# Fitting a nanobody to a Tremellales DnaJ domain-containing protein

How does a binder grip a surface rich in proline and small polar residues? This site on a DnaJ domain-containing protein from Tremellales combines helices with a proline-rich loop. Proline offers a nonpolar ring but no backbone hydrogen-bond donor, while its polar neighbours need partners if buried. All structures and binding outcomes here are computed, not measured.

Target sequence: MASLLSPLLWSFIPAQLTTTLLPHLSTHLPALFPPSPARTPQYAKNYRNVYTLLITGYLAYTLLQHDTTRGEDLYALLGVSRTVDDEGLKRAFRALSRRYHPDRAGESGGGVFILVRQAYEVLSDPIRRYAYDR

Starting nanobody: QVQLVESGGGLVQAGGSLRLSCTASGRTSSTYQMAWFRQAPGKEREFLATVLLSTGTTYYMDSVKGRFTISRDKGKNTVYLQMDSLKPEDTAVYYCTAEPYGPRPEDYWGQGTQVTVSS

Predicted starting complex, target first:
């Protein structure tokens, strides 16, 4: 229900936040946001700047959250700590591969095996692991 | 509700000075800024200057910067517009406005005071 209304809320909420924040920004940061009544060119400039910052900040937050909170936590998928060493990574991968390999677990295990392999490929490469952990 | 009363308008010769006053009454505790506008006959309403009631910070349009000074009376809900070096082009009805905190544009306007500058 709420997700079906997200596009409408997305359009409305930044506008409401902008008009609510502007008086406080003009009070505390008048050099950046000179005070001005509504329907003046300076107010329109201030509004546009705040609105743009809110949208840009939300998009940046979304991108950062995508990078750091992927739908699958690769360490949790392998059942290991984020501080695991290479040997622990290998051990976990081999144990899960034996359990979920398509030859032993059938078709339903094959999907899990692909995910396990992908997690190991990222975490076993020091460069890709560093990028993932960032 | 906020009510605004302007005073100080009148007839003045070019080069003269005039000081307008605007006093806000009613529910004034939520008022964020007060401003001056003017409207000459046959022209659109023009923003002139504003002052924040909490800090006294001001902002002026270039057309009046250096000639007009807006100020507030701290502790009272009164603002002033000192108009110096008046020109016949400054002839207009001058309006005081009060804008509250919140999402609404300026909500409250005075009745206006006539300023006439003769050549």
């Amino acid at each position: 229900m709420a997700s079906l209304l997200s596009p409408l809320l997305w359009s409305f909420i930044p506008a409401q936040l902008t008009t609510t924040l502007l008086p406080h920004l003009s009070t505390h940061l008048p050099a950046l946001f000179p005070p001005s009544p509504a329907r003046t060119p300076q107010y329109a400039k201030n509004y546009r700047n705040v609105y743009t910052l809110l949208i840009t900040g939300y998009l940046a937050y979304t991108l950062l959250q995508h990078d750091t909170t992927r739908g699958e936590d690769l360490y949790a998928l392998l059942g290991v700590s984020r501080t695991v060493d290479d040997e622990g990574l290998k051990r976990a991968f081999r144990a899960l591969s034996r359990r979920y390999h398509p030859d032993r677990a059938g078709e339903s295990g094959g999907g899990v095996f692909i995910l396990v392999r992908q997690a190991y490929e990222v975490l076993s490469d020091p460069i890709r692991r560093y990028a993932y952990d960032r | 509700q906020v009510q605004l009363v302007e005073s100080g308008g009148g007839l003045v010769q070019a080069g003269g000075s005039l000081r307008l006053s605007c006093t806000a009454s009613g529910r004034t505790s939520s008022t964020y800024q007060m401003a001056w506008f003017r409207q000459a006959p046959g022209k659109e309403r023009e923003f002139l200057a504003t002052v924040l009631l909490s800090t006294g910070t001001t902002y002026y349009m270039d057309s009046v910067k250096g000639r007009f000074t807006i100020s507030r009376d701290k502790g009272k809900n009164t603002v002033y517009l000192q108009m110096d070096s008046l020109k016949p082009e400054d002839t207009a009805v001058y309006y005081c406005t009060a804008e509250p905190y919140g999402p609404r544009p300026e909500d409250y306007w005075g009745q206006g005071t006539q300023v006439t500058v003769s050549s």

Numbering is sequential along each chain, not an antibody scheme. Each trial alters the parent sequence, the best design so far.

## Y101D

Will Y101D let the binder engage the target more strongly? No, about as strongly, by prediction. In CDR3, Y101 rests against target P23 and H24, whereas aspartate makes no steady contact. Binder L52 leaves target T27, but binder Y32 gains a hydrogen bond to the target P23 backbone, which may compensate.

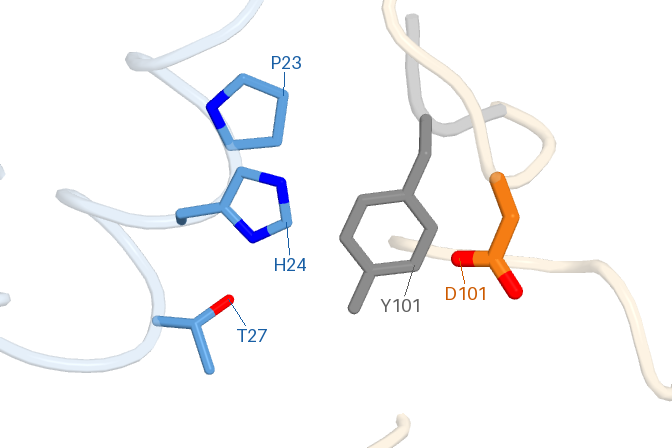
Y101D, with the old side chain gray, the new one orange, and target P23, H24 and T27 blue. Dashes in these pictures mark polar contacts in a single prediction; the description keeps to bonds found in a majority of the models.

## E99N

Should I prioritize E99N when choosing which binders to make? There is no particular reason; predicted binding is about unchanged. E99 in CDR3 grazes target S36, P37 and A38. Neutral, shorter asparagine settles against P37 without evident benefit.

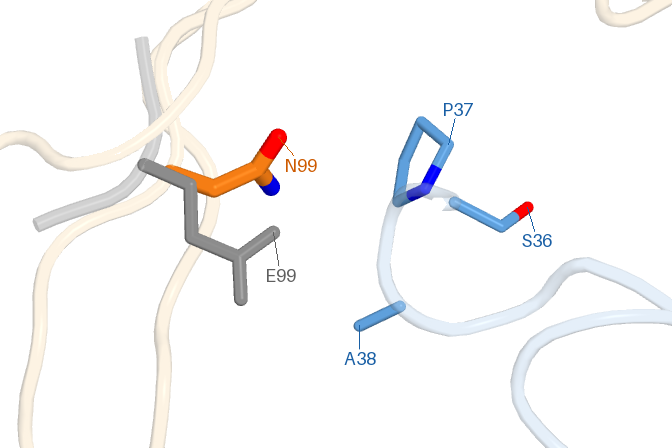
E99N beside target S36, P37 and A38.

## Y59M

What is the binding consequence of Y59M? Essentially unaltered binding is predicted. Y59 in CDR2 contacts target P34, P35 and Q42, hydrogen-bonding to Q42. Methionine keeps only the packing against P35 and Q42, suggesting that the ring and its hydrogen bond are dispensable.

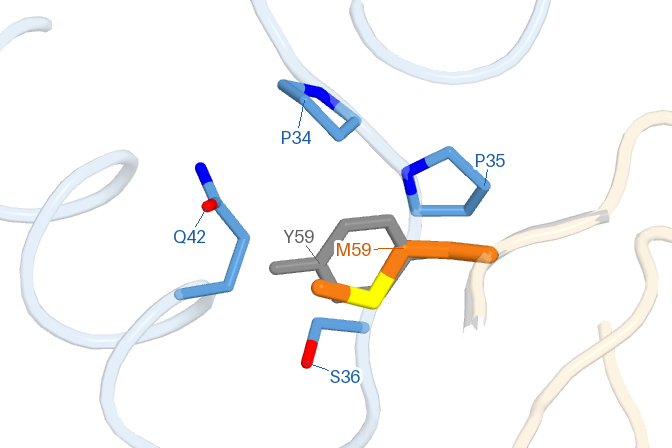
Y59M with target P34, P35, S36 and Q42.

## E106S

Is E106S a gain or a loss for binding? Seemingly neither; the prediction is a wash. Neither residue at this CDR3 position holds a target contact, so removing the charge probably matters little.

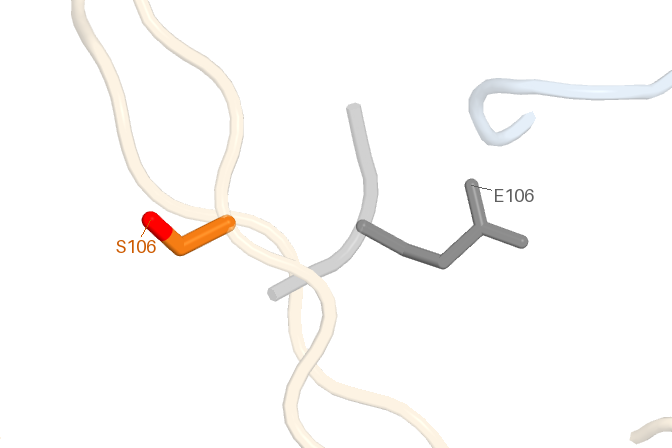
E106S, with the old binder laid onto the new pose and no target residue close enough to draw.

## Y32N, L52I, Y59F, P103G

Will Y32N, L52I, Y59F and P103G strengthen engagement? No, predicted binding weakens, and no reliable pose emerges. In the parent sequence, Y32 in CDR1 meets target P23, L52 in CDR2 meets target T27 and P35, Y59 bonds to target Q42, and P103 in CDR3 grazes target Q16 and T19. Lost packing or a looser loop could be responsible.

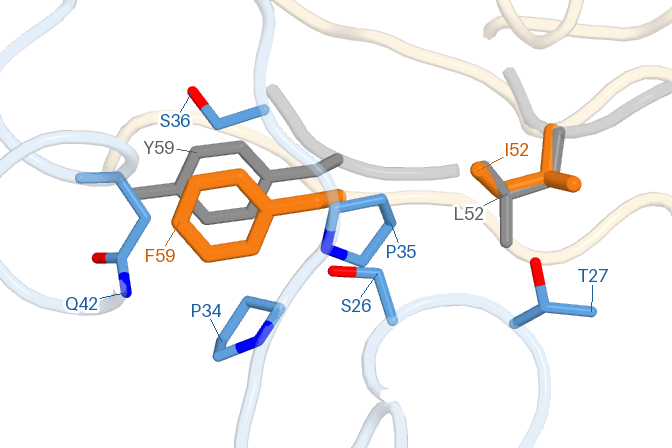
Y59F and L52I near target T27, P34, P35 and Q42.

## G102A

Should I prioritize G102A? Yes; predicted binding rises, and the change joins the parent sequence. G102 in CDR3 skims target T19, while alanine has no steady contact. Binder Y32 gains a hydrogen bond to the target P23 backbone, but that also accompanies Y101D, so contacts explain little. Alanine may restrict the loop's motion.

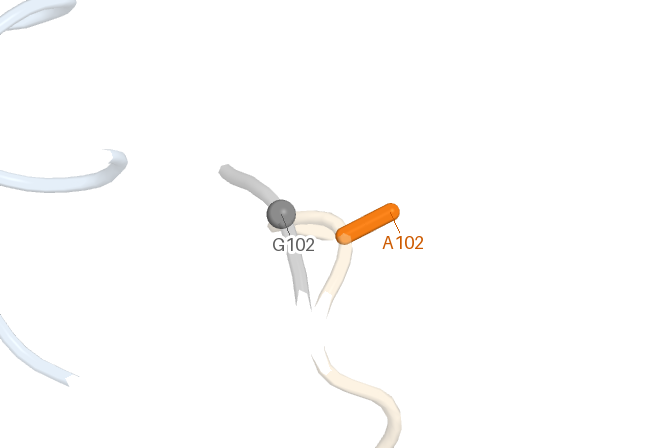
G102A, with no target residue close enough to draw.

## S54T, Y59Q, P105T

What do S54T, Y59Q and P105T do to binding? They reduce it in the prediction. Beforehand, S54 in CDR2 brushes target T27, binder Y59 contacts target P34, P35 and Q42, and P105 in CDR3 has no steady partner. The variant cannot be placed confidently, leaving the cause open.

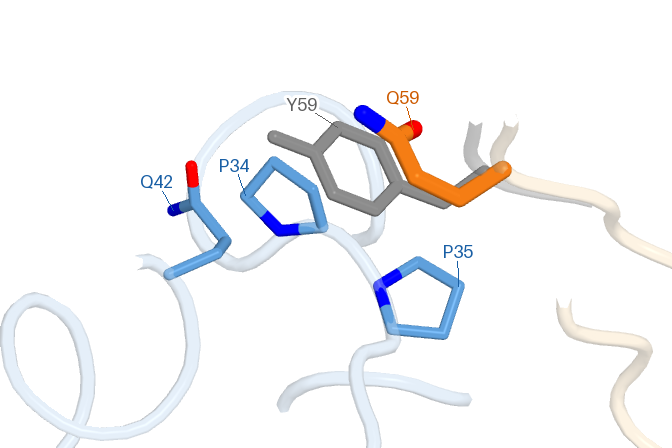
Y59Q with target P34, P35 and Q42.

## Y32L, Q33I, L52Y, T57W

Are Y32L, Q33I, L52Y and T57W a gain or a loss? A large predicted loss, with no dependable pose. In CDR1, Y32 and Q33 hydrogen-bond to the target backbone at P23 and S36, which leucine and isoleucine side chains cannot do. In CDR2, L52 and T57 both meet target P35, where aromatics may be too bulky.

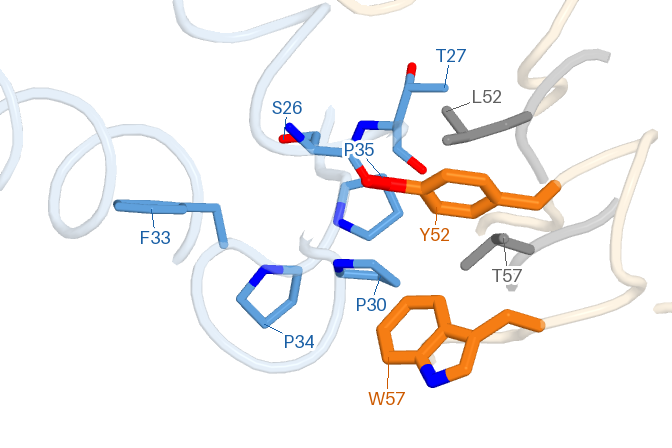
L52Y and T57W near target T27, P30 and P35.

## S54T, Y59Q, P100V, P105T

Will S54T, Y59Q, P100V and P105T let the binder engage more strongly? Yes, by prediction, and all four are carried forward. Binder T105 gains a hydrogen bond to target Y43, which proline's side chain cannot form. Binder Q59 retains only target P35, and binder T54 still brushes target T27.

Elsewhere, binder A35, E99 and Y101 gain packing against target P37, A38 and H24, respectively. Binder Y32 loses its hydrogen bond, and binder T50 and L52 leave target P35 and T27.

Only P100V separates this variant from the earlier S54T, Y59Q, P105T trial, so it makes the difference in this background. Neither residue at position 100 steadily touches the target, but removing proline may let CDR3 settle differently.

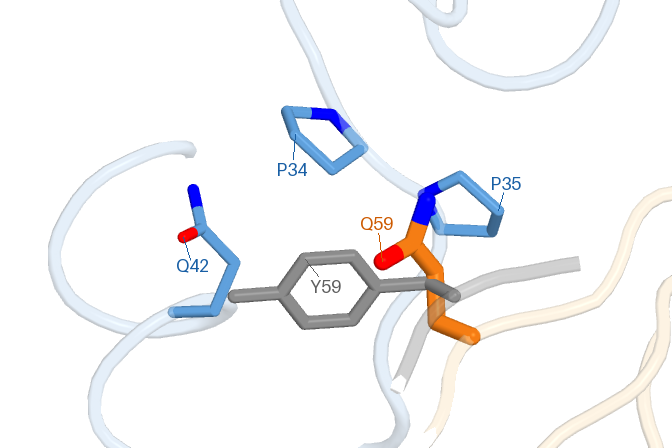
Y59Q beside target P34, P35 and Q42.

## T57E, E99L, P103S

Should I prioritize T57E with E99L and P103S? No; predicted binding falls sharply, and the pose is uncertain. Binder T57 and P103 rest against target P35 and Q16, while binder E99 hydrogen-bonds to the target A38 backbone. Losing that carboxylate or placing a charge beside P35 could be costly.

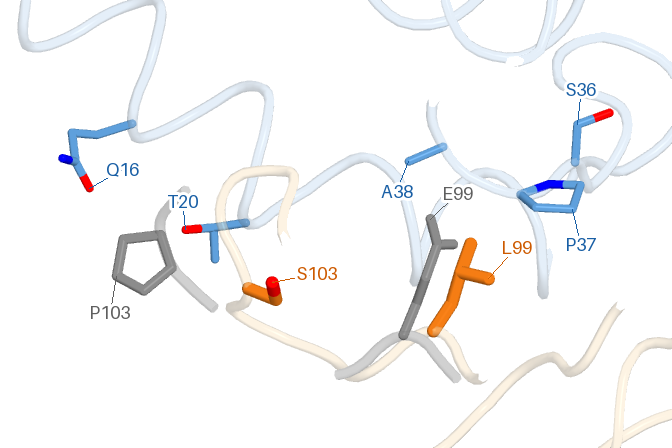
E99L and P103S with target Q16, P37 and A38.

## A35Y, T57V, D107E

What follows from A35Y, T57V and D107E? Greatly reduced predicted binding, without a trustworthy pose. A35 in CDR1 fits against target P37, binder T57 meets target P35, and D107 in CDR3 forms a salt bridge with target R39. Tyrosine may crowd P37, or longer glutamate may misplace the charge.

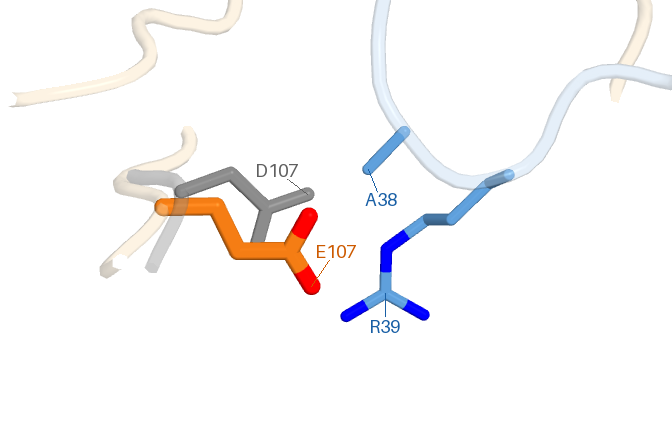
D107E laid onto the earlier design's pose, with target A38 and R39.

## Y32P, T50S, P103D

Do Y32P, T50S and P103D amount to a gain or a loss? Seemingly a heavy loss, with no firm placement in the prediction. Binder Y32, T50 (CDR2) and P103 lie against target P23, P37 and Q16, respectively. Each change removes nonpolar surface, a plausible shared cost.

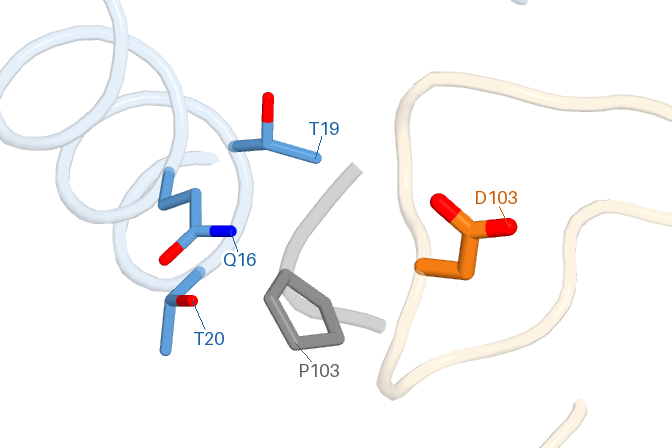
P103D laid onto the earlier design's pose, with target Q16, T19 and T20.

## T57Q, R104L, D107T

Will T57Q, R104L and D107T tighten the grip? No, modelled binding is far weaker and the pose unresolved. Binder T57 contacts target P35, and R104 in CDR3 skims target T19. Neutral threonine cannot keep binder D107's salt bridge to target R39, though this trial does not isolate that cost.

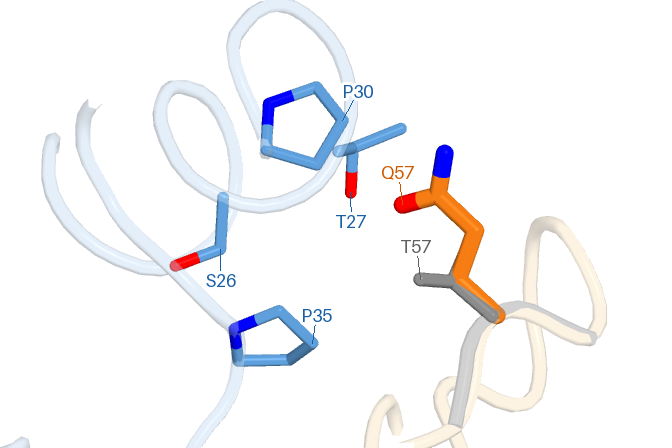
T57Q with target S26, T27, P30 and P35.

## P103Q

Does P103Q deserve priority? No, deprioritize it; predicted binding falls steeply. Proline nestles against target Q16, whereas glutamine only grazes Q16 and T19. Binder T50 regains target P35, evidently without compensating. The longer side chain may fit poorly against this helix.

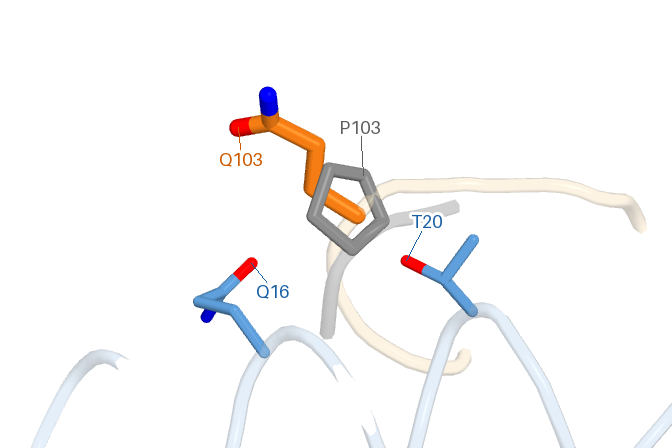
P103Q with target Q16 and T20.

## P103S

What is the consequence of P103S? Predicted binding is about unaltered. Serine keeps proline's packing against target Q16, suggesting that compactness matters more than the ring. The earlier loss with T57E and E99L therefore probably reflects those changes or the combination.

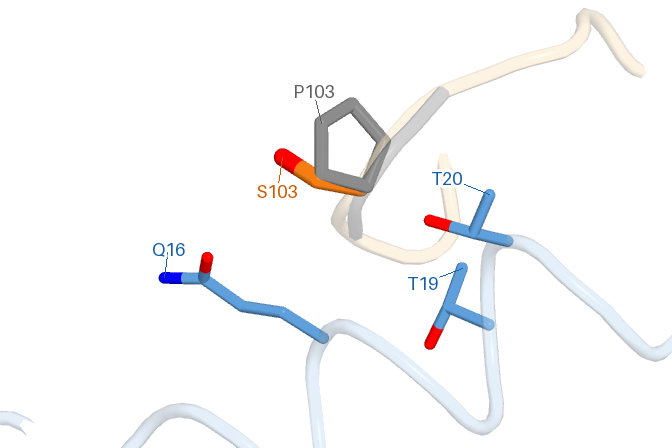
P103S with target Q16, T19 and T20.

## L52M, T57I, A102D, R104A

Are L52M, T57I, A102D and R104A a gain or a loss? A large computed loss, with no convincing pose. Binder L52 contacts target S26 and P35, binder T57 shares P35, and binder A102 and R104 brush target T19. Reshaped packing or a more negative CDR3 might be responsible.

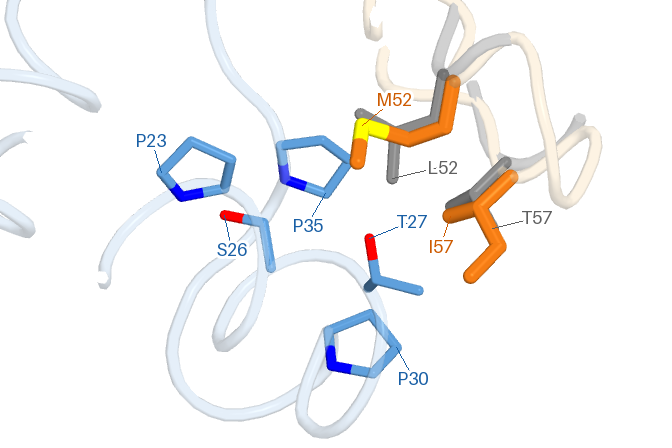
L52M and T57I near target S26, T27 and P35.

## E99D, A102G, E106L

Will E99D, A102G and E106L strengthen engagement? Yes, predicted binding is stronger, and all three enter the parent sequence. Shorter D99 keeps the contact with target P37 and the hydrogen bond to the A38 backbone, though it no longer packs against A38. Restored G102 grazes target T19 and T20 as alanine does, and binder position 106 still lacks a steady partner.

Binder T54 gains a hydrogen bond to target T27, while binder T105 and D107 gain packing against target Y43 and A38. This suggests better overall seating, with no single change earning the credit.

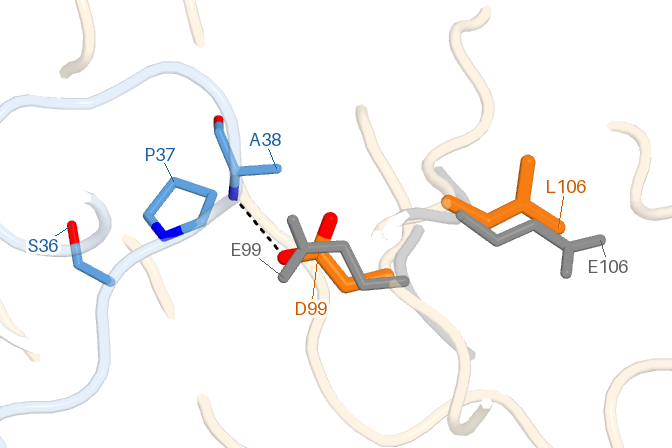
E99D and E106L with target S36, P37 and A38.

## Q59F, Y101I, G102N

Should I prioritize Q59F with Y101I and G102N? No; expected binding drops greatly. F59 only skims target P35, where glutamine packs. I101 keeps target P23 but trades H24 for T20, and N102 loses glycine's light contacts. Binder T54 loses its bond to target T27, and binder T105 releases target Y43, suggesting disruption beyond the changed positions.

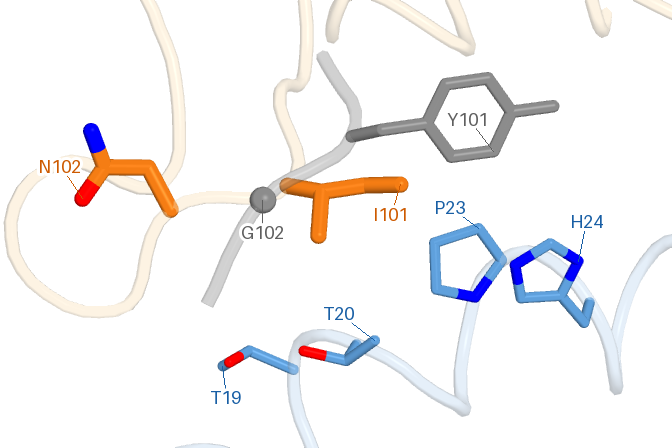
Y101I and G102N with target T19, T20, P23 and H24.

## What this target wants

The best design carries S54T, Y59Q, E99D, P100V, P105T and E106L. It is predicted to bind far better than the start, with moderate confidence in its interface.

Final sequence: QVQLVESGGGLVQAGGSLRLSCTASGRTSSTYQMAWFRQAPGKEREFLATVLLTTGTTQYMDSVKGRFTISRDKGKNTVYLQMDSLKPEDTAVYYCTADVYGPRTLDYWGQGTQVTVSS

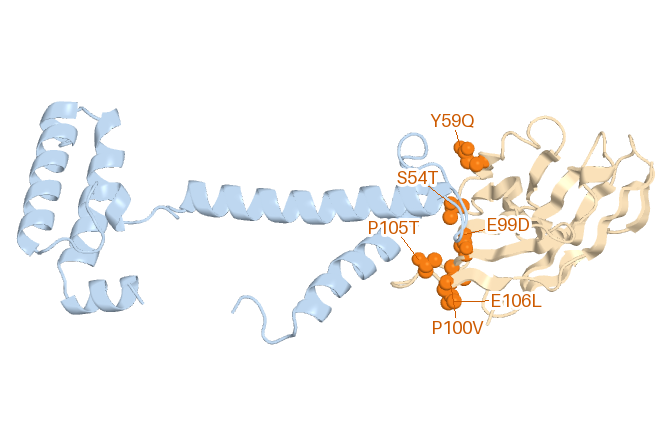
The final complex, with the target pale blue, the binder pale orange and side chains that differ from the start as orange spheres.

The predictions favor covering the target's prolines. Binder A35, F37, F47 and T50 surround target P37; binder L52, T57 and Q59 meet target P35; and binder Y32 and Y101 lie against target P23. Positions 59 and 101 need not be aromatic.

Around that packing, they favor mostly short polar partners. Binder T54 and T105 offer hydroxyls to target T27 and Y43, binder Q33 and D99 bond to the target backbone at S36 and A38, and acidic binder D107 pairs with target R39. In CDR3, they also favor compact proline or serine at 103 and, in the background tested, valine over proline at 100.

The clearest thing to avoid is glutamine at binder position 103. The predictions also disfavor combinations that add bulk around target P35 and P37 or remove polar partners of the target loop, although those trials cannot assign blame to one change.